Nanobody mutations against a conserved plasmid protein from Treponema primitia

Target, the conserved plasmid protein or possibly one domain of it: MGYEIRFLDSALEDVDSIIVYLSQFYPSTPQKFLDALERCTVNLKNNPVMYALYPDNPAFRRVVLSDYLVFYKVDEEKSLVEIYRILHGSRNLSQNIPEQGSQ

Starting nanobody, numbered sequentially along the chain: QVQLQESGGGLVQAGGSLRLSCAASGGASYLKLMAWFRQAPGKAREFAAGIDLSDGTTDYEDSVKGRFTISRDNAKNTMYLQMNSLKPEDTAVYYCAASRILLGDSIGSEGEYHYWGKGTQVTVSS

Predicted starting complex, target first:
């Protein structure tokens, strides 16, 4: 039974920023990022607990996509995966991860 | 941020035609799906027409098939909806919608689309 995937506005803003940044490189670079994110969403629909809990804030699970980290939560009662943030792995994660207990 | 701006709506008599435009900006080069949804007064928003930007595949809601044609001008990052043989029941606010990330739902599913315009009014008088 598949889960629904929802990108929060913050995650969509992250995608937009990543695409702008990657567009200064080869034209295929933003495309490869988007393709990887799509494969990630397919995996999450089929197995939302496939990826490990984030140790620093176990309210989230974390997917590694090349240089980027996808932070998400699973709502089992609603069969829903909510993608909160997509951040470059070099960023200060404590400043950019939603507070525990927020949305 | 991707932004969508609709234009081309207006008042037209039944049997007439209108052409809607949706201009995409803010990184629109990597969009994968675009679609038109419409919302009549007091009704839920519903799919009208969609296009897969990777291969040009189109899909239409049954009530508009043969009358509406969706198309895209990649050079201008603009999607169009040619609406012919308009009927009073086509009266609605028409919304442009887009997605960069395919979730594996149908092209007509509202949840497949992450970016939405503010809409343009189409009114078809009898």

Nothing here was measured: the structures were predicted, and every binding outcome was computed from their interfaces.

According to the prediction, the D105G variant bound the target no differently from the starting design. Asp105, in the binder's CDR3 loop, had formed a salt bridge with target Lys45, whereas glycine, which has no side chain, made no lasting contact. The ion pair apparently contributed little, as is common where water competes for both charges. The starting design was retained.

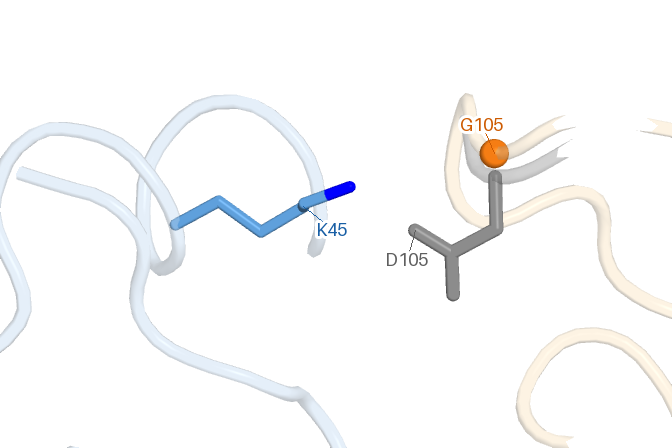
D105G beside target Lys45, with the old side chain in gray, the new one in orange and target residues in blue. In every panel, a dashed line is a polar contact in that particular model; only those that persist from model to model count as bonds in the text.

Carrying Y30L/R100N, the binder was predicted to bind like the starting design, which stayed in place. In CDR1, Tyr30 had rested on target Ile19, Pro30 and Leu34, and the smaller leucine no longer reached Pro30. In CDR3, Arg100 had paired with target Asp16 and lain against Leu34, while asparagine only grazed Val15, Ile19 and Leu34. Binder Ile101 picked up packing on Leu34, which may have offset the losses.

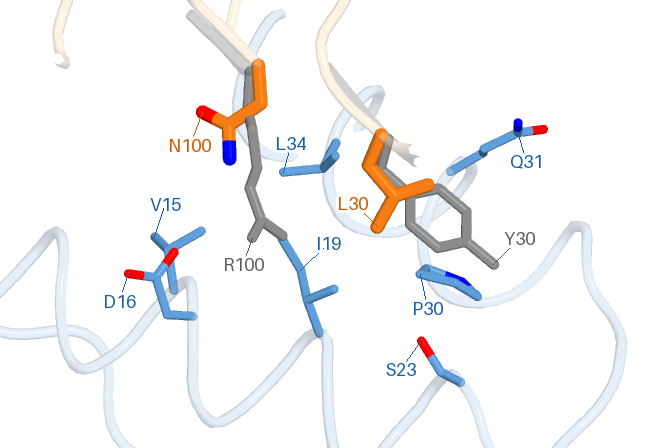
Y30L/R100N among target Val15, Asp16, Ile19, Pro30 and Leu34.

The binder bearing R100K/Y115W was expected to stick to the target as well as the starting design, and neither mutation was kept. Lysine preserved the positive charge and the salt bridge to target Asp16, with its packing shifted from Leu34 to Ile19. Further along CDR3, Tyr115 had hydrogen-bonded to Asp16, and tryptophan leaned on target Leu12 instead. Both mutations conserved the side chain's character, which probably explains the tolerance.

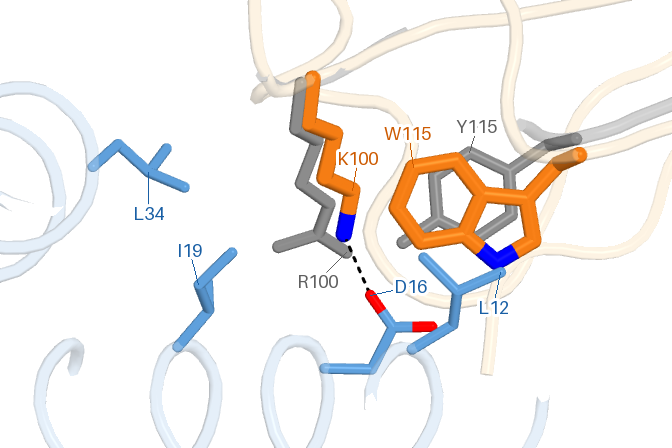
R100K/Y115W with target Leu12, Asp16, Ile19 and Leu34.

Per the model, D105Y probably did not alter affinity for the target, so it was set aside. The tyrosine exchanged the salt bridge to target Lys45 for packing against that residue and a hydrogen bond to the backbone of Ile5. With aspartate, glycine and tyrosine all faring alike, binder position 105 appeared to matter little.

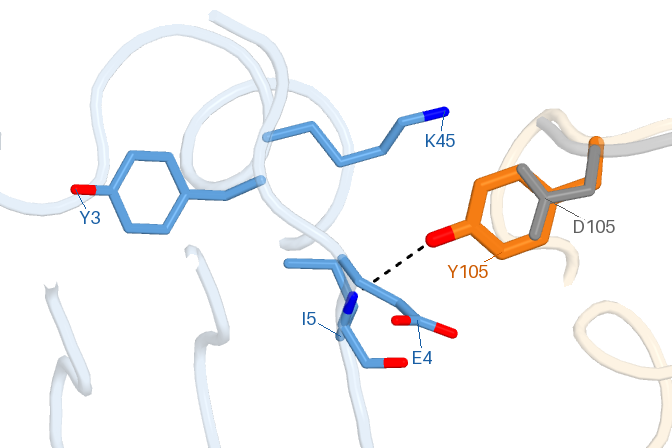
D105Y near target Tyr3, Glu4, Ile5 and Lys45.

The prediction had the Y30R/K32E variant binding far worse than the starting design, and it was discarded. No reliable bound arrangement emerged, so only the old contacts offer clues. Tyr30 had covered nonpolar target residues Ile19, Pro30 and Leu34, and binder Lys32, also in CDR1, had formed salt bridges with target Asp35 and Glu38. A charge on that greasy patch could be costly, as could a glutamate facing acidic residues, but the effects cannot be separated.

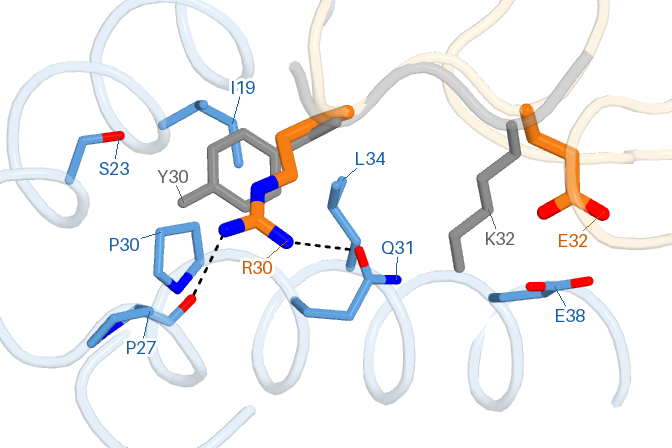
Y30R/K32E with target Ile19, Pro30, Leu34 and Glu38.

With G104E/G111R in CDR3, the binder was computed to bind better than the starting design, and this variant became the best design so far. Gly111 had made no persistent contact, but arginine reached Glu4 on a target strand, packing against it and forming a salt bridge. Position 104 only brushed target Lys45, before and after. Elsewhere, binder Ile101 gained target Leu34, Tyr30 traded Leu34 for Gln31, and Lys32 lost its bridge to Asp35 and its packing on Glu38. The new ion pair is a plausible cause, although neither mutation was tried alone.

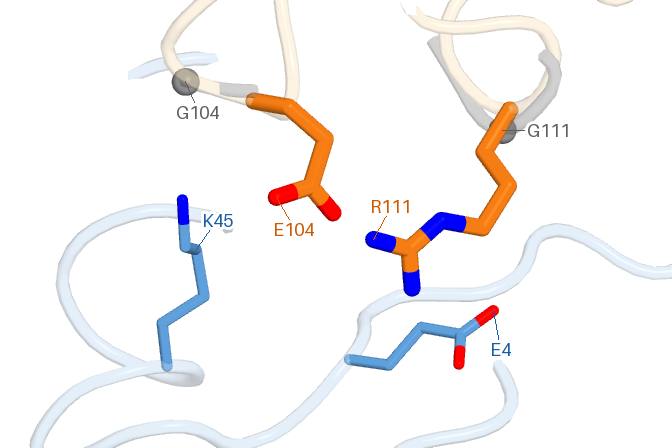
G104E/G111R with target Glu4 and Lys45.

The binder bearing Y30L/I101D was predicted to stick far worse than the best design so far and was dropped. The model could not place it on the target with confidence. Tyr30 had packed on target Ile19, Pro30 and Gln31 and hydrogen-bonded to the backbone of Pro27, while Ile101 in CDR3 had nestled against Phe7, Leu34 and Glu38. Aspartate would bring a negative charge among nonpolar groups and beside a glutamate. That makes I101D the likelier culprit, especially as Y30L had been tolerated in another pairing, but this remains an inference.

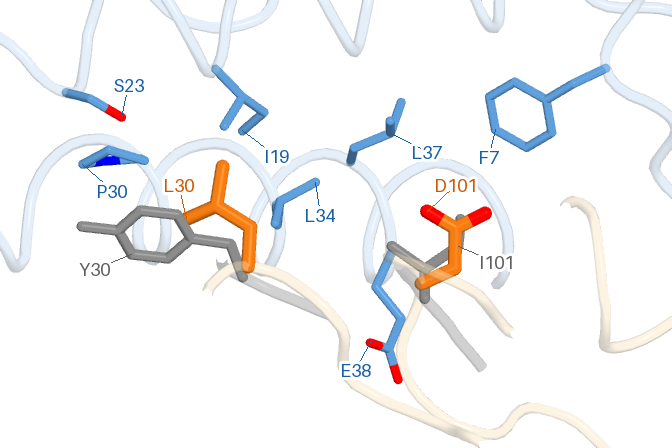
Y30L/I101D laid onto the earlier design's pose, with target Phe7, Ile19, Pro30, Leu34 and Glu38.

In the model, Y115V probably lowered affinity for the target, and it was not kept. Tyr115 had both hydrogen-bonded to and packed against target Asp16, whereas valine had no stable contact. Binder Ile101 also lost target Leu34, and binder Arg111 came near the like-charged target Arg6. Valine was presumably too short to reach the surface that tyrosine and tryptophan had touched.

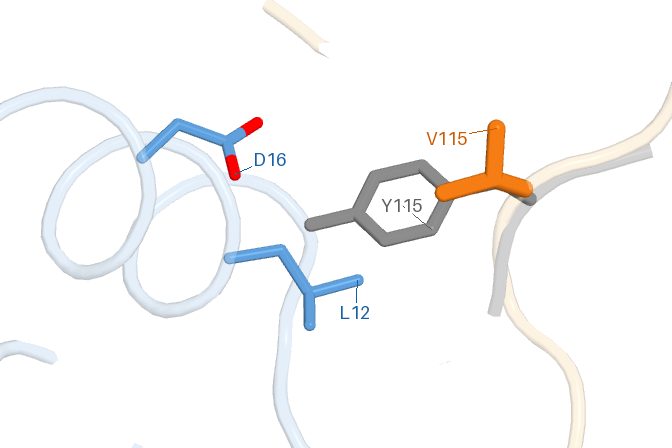
Y115V with target Leu12 and Asp16.

According to the prediction, the L103M variant bound better than the best design so far, and it took over that role. This CDR3 residue packed on target Ile5, Phe7 and Thr41 as either leucine or methionine. Its backbone hydrogen bond to Lys45 disappeared, as did the packing of binder Tyr115 on Asp16, while the backbone of binder Leu102 gained a hydrogen bond to Glu38. The contacts do not clearly explain the gain, though flexible, unbranched methionine may fit more easily between strand and helix.

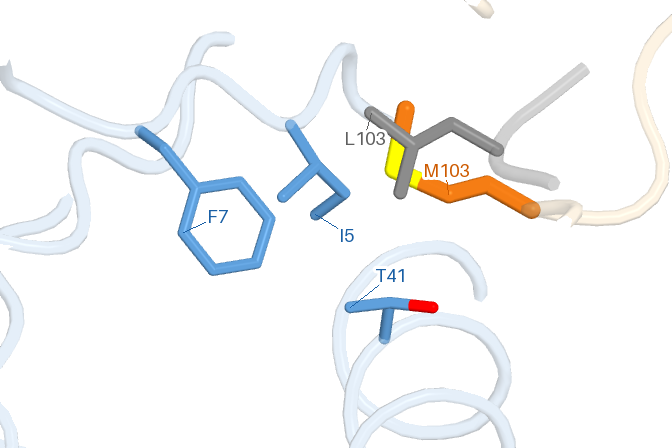
L103M against target Ile5, Phe7 and Thr41.

Carrying G27M, the binder was expected to bind better than the best design so far, and the mutation was carried forward. Gly27 in CDR1 had no regular partner on the target, but methionine lay across Ile19 and Val20 on a target helix. Covering these nonpolar side chains probably extended the hydrophobic interface, and no existing contact was given up.

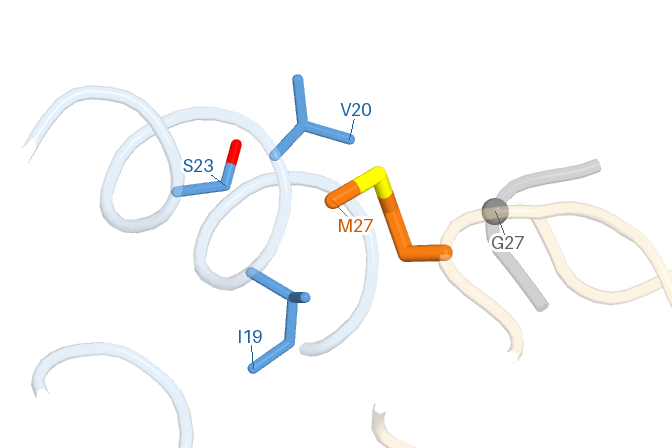
G27M with target Ile19, Val20 and Ser23.

The binder bearing R100Y held the target, in the model, about as well as the best design so far, which was left unchanged. Arg100 had bridged to target Asp16 and packed on Ile19 and Leu34. Tyrosine gave up the bridge but kept that packing and added Val15. Meanwhile binder Gln1 met target Asp16, Lys32 paired with Glu38, and Glu104 touched Val42. These gains may have compensated for the missing charge.

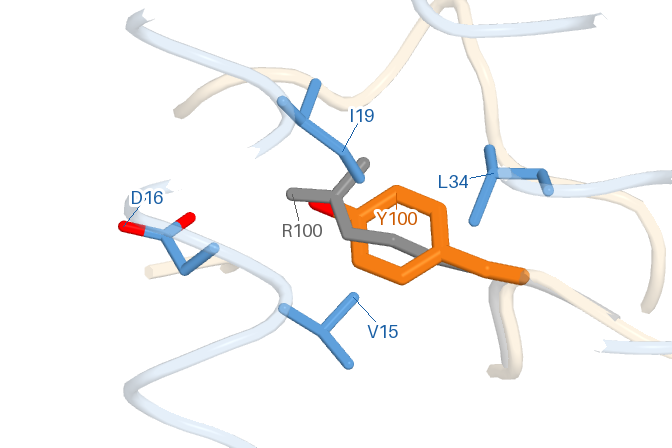
R100Y with target Val15, Asp16, Ile19 and Leu34.

Per the model, G108S probably left affinity unchanged, and it was not adopted. Neither glycine nor serine at this CDR3 position made a sustained contact with the target, so the small added side chain presumably had nothing to gain or disturb.

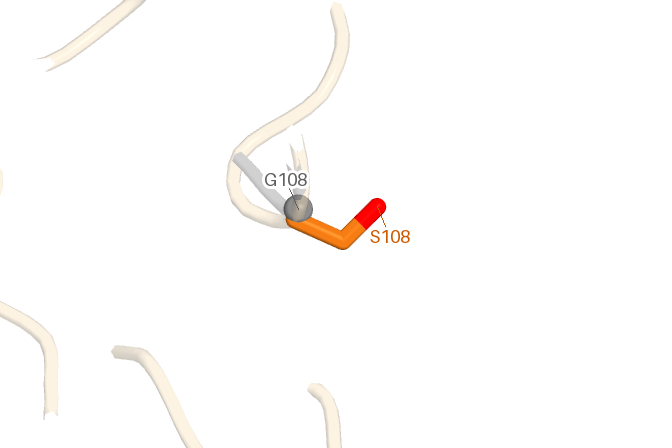
G108S, with no target residue close enough to be drawn.

By the prediction, the Y30N variant bound worse than the best design so far and was rejected. Tyr30 had packed on target Ile19 and Pro30 and hydrogen-bonded to the backbone of Pro27. Asparagine instead hydrogen-bonded to Gln31 and touched Leu34, and binder Met27 shifted from Ile19 to Asp16. A small polar side chain seemed a poor replacement for a ring covering nonpolar surface, even with a new hydrogen bond.

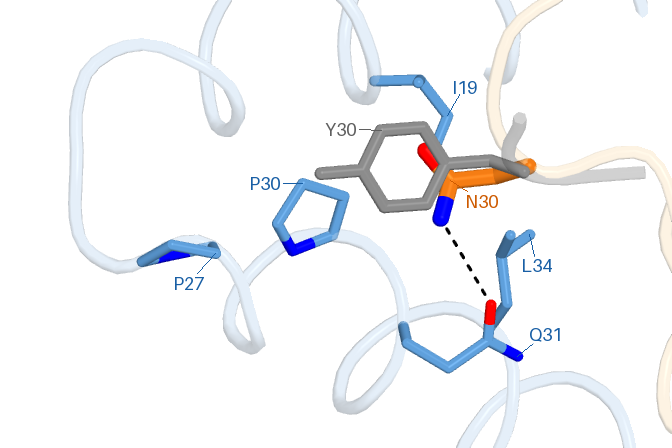
Y30N with target Ile19, Pro27, Pro30, Gln31 and Leu34.

With Y115L, the binder was predicted to bind far worse than the best design so far, so the tyrosine stayed. Like valine, leucine lost the hydrogen bond and packing to target Asp16 and found no replacement. Binder Arg100 also lost target Ile19, and binder His114 lost Phe7. Since tryptophan had been tolerated alongside R100K without that hydrogen bond, a large aromatic ring may matter more here than the hydroxyl.

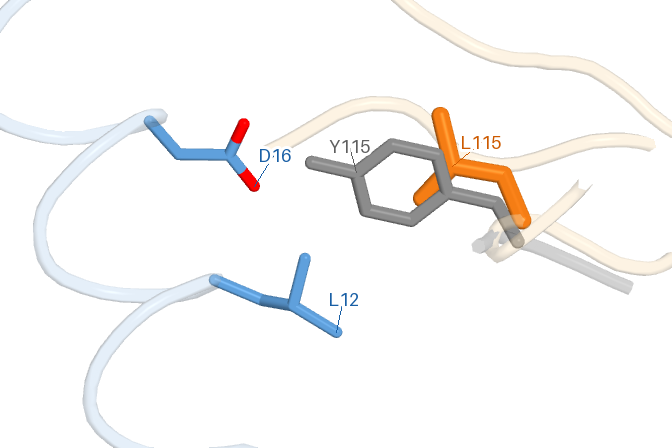
Y115L with target Leu12 and Asp16.

The binder bearing E104Q was computed to stick as well as the best design so far, and the mutation was not retained. By this stage binder Glu104 had formed a salt bridge with target Lys45, which the neutral glutamine merely skimmed. As at position 105, pairing with this lysine seemed to be worth little.

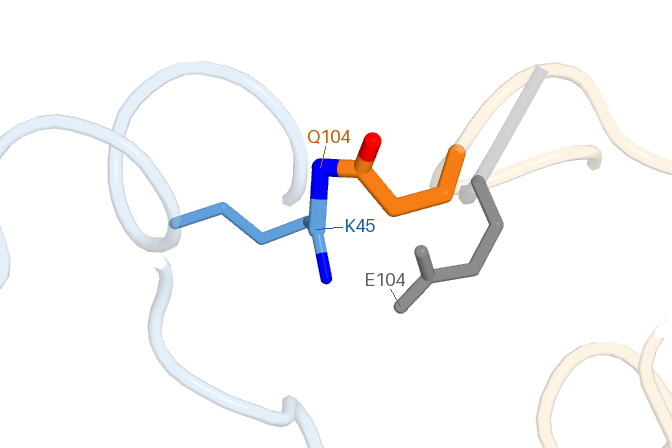
E104Q beside target Lys45.

In the model, I101Y probably lowered affinity sharply, and it was discarded. Ile101 had packed on target Phe7, Leu34 and Glu38, but tyrosine made only glancing contact with Glu38. Binder Leu102 moved onto target Phe7 and Leu37, and Tyr30 onto Leu34, while Arg100 lost Leu34 and Met103 lost Phe7 and Thr41. The ring was apparently too bulky for this site and unsettled the surrounding loop.

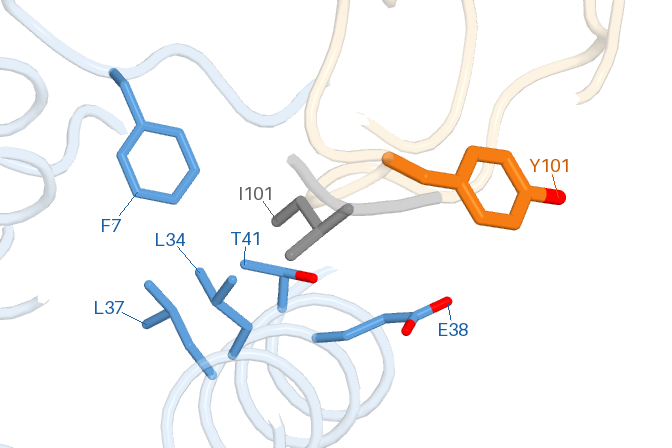
I101Y with target Phe7, Leu34, Leu37, Glu38 and Thr41.

According to the prediction, the Y30I variant bound worse than the best design so far and was not kept. Isoleucine preserved the packing on target Ile19 and Pro30 and added Leu34, but could not make tyrosine's hydrogen bond to the backbone of Pro27. That bond, or the ring's shape, may therefore matter in this design. Leucine had been tolerated earlier, but together with R100N and in the starting design, where tyrosine lacked the bond.

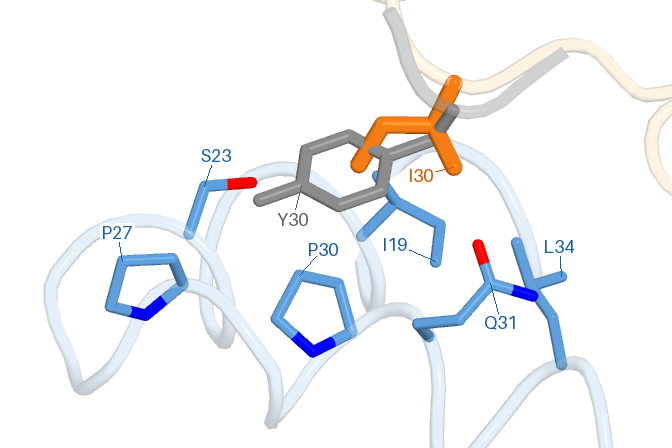
Y30I with target Ile19, Pro27, Pro30 and Leu34.

Carrying E104K, the binder was expected to bind like the best design so far, which remained in place. The charge reversal removed the salt bridge and left the lysine scarcely touching target Lys45, while the backbone of binder Met103 gained a hydrogen bond to that residue. Negative, neutral and positive side chains were thus interchangeable here, which suggests, without proving, that G111R supplied the earlier gain.

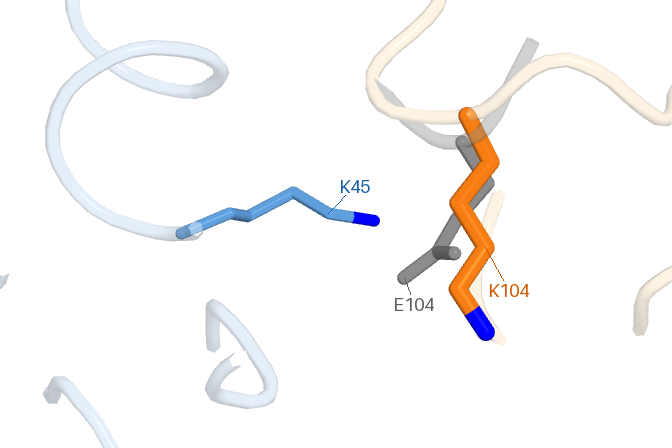
E104K beside target Lys45.

The binder bearing R100N was predicted to stick far worse than the best design so far and was dropped. Asparagine kept only the packing on target Leu34, losing Asp16 and Ile19, and new contacts from binder Tyr30 to Gln31 and Leu34 evidently did not compensate. Unlike lysine or tyrosine, it offered neither charge nor much nonpolar surface. Yet the same mutation had been tolerated with Y30L in the starting design, so its cost appeared to depend on the rest of the binder.

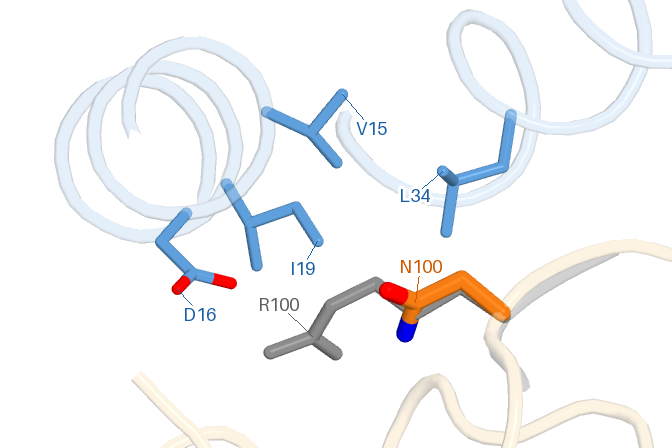
R100N with target Val15, Asp16, Ile19 and Leu34.

The best design overall carried G27M/L103M/G104E/G111R. It had a confidently modelled interface and was predicted to bind far better than the starting nanobody.

Final sequence: QVQLQESGGGLVQAGGSLRLSCAASGMASYLKLMAWFRQAPGKAREFAAGIDLSDGTTDYEDSVKGRFTISRDNAKNTMYLQMNSLKPEDTAVYYCAASRILMEDSIGSEREYHYWGKGTQVTVSS

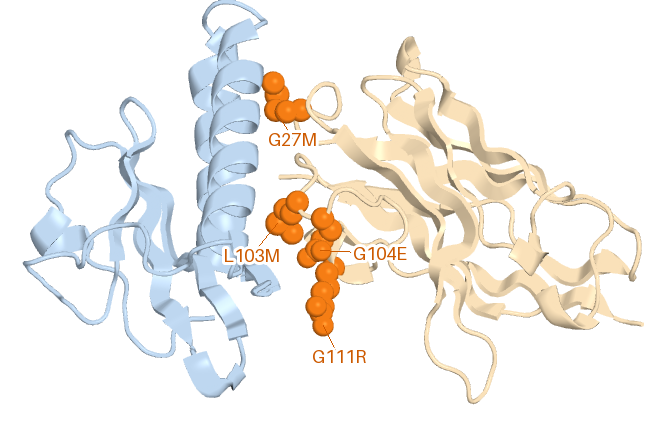
The whole final complex, with the target in pale blue, the binder in pale orange and the side chains that differ from the start as orange spheres.

For this target, the predictions favor covering the nonpolar surface of its helices and adjoining strand. In the binder's CDR3, that means a compact hydrophobic residue, isoleucine, at position 101 against target Phe7 and Leu34, and methionine at 103 against Ile5, Phe7 and Thr41. In CDR1, it means methionine at 27 over target Ile19 and Val20, and tyrosine at 30 over Ile19 and Pro30, within reach of the Pro27 backbone.

Around target Asp16, they favor a large aromatic residue at binder position 115 and a long or large side chain at 100 that can pair with the aspartate or pack on Ile19 and Leu34. Arginine at 111, facing target Glu4, is probably helpful. Binder Leu102 and His114 also touch the target but were never varied, while positions 104, 105 and 108 tolerated the substitutions tried.

The predictions argue against tyrosine at 101, valine or leucine at 115, and, in the improved binder, asparagine at 100 and asparagine or isoleucine at 30. Less certainly, since each came with another mutation, they discourage aspartate at 101, arginine at 30 and glutamate at 32.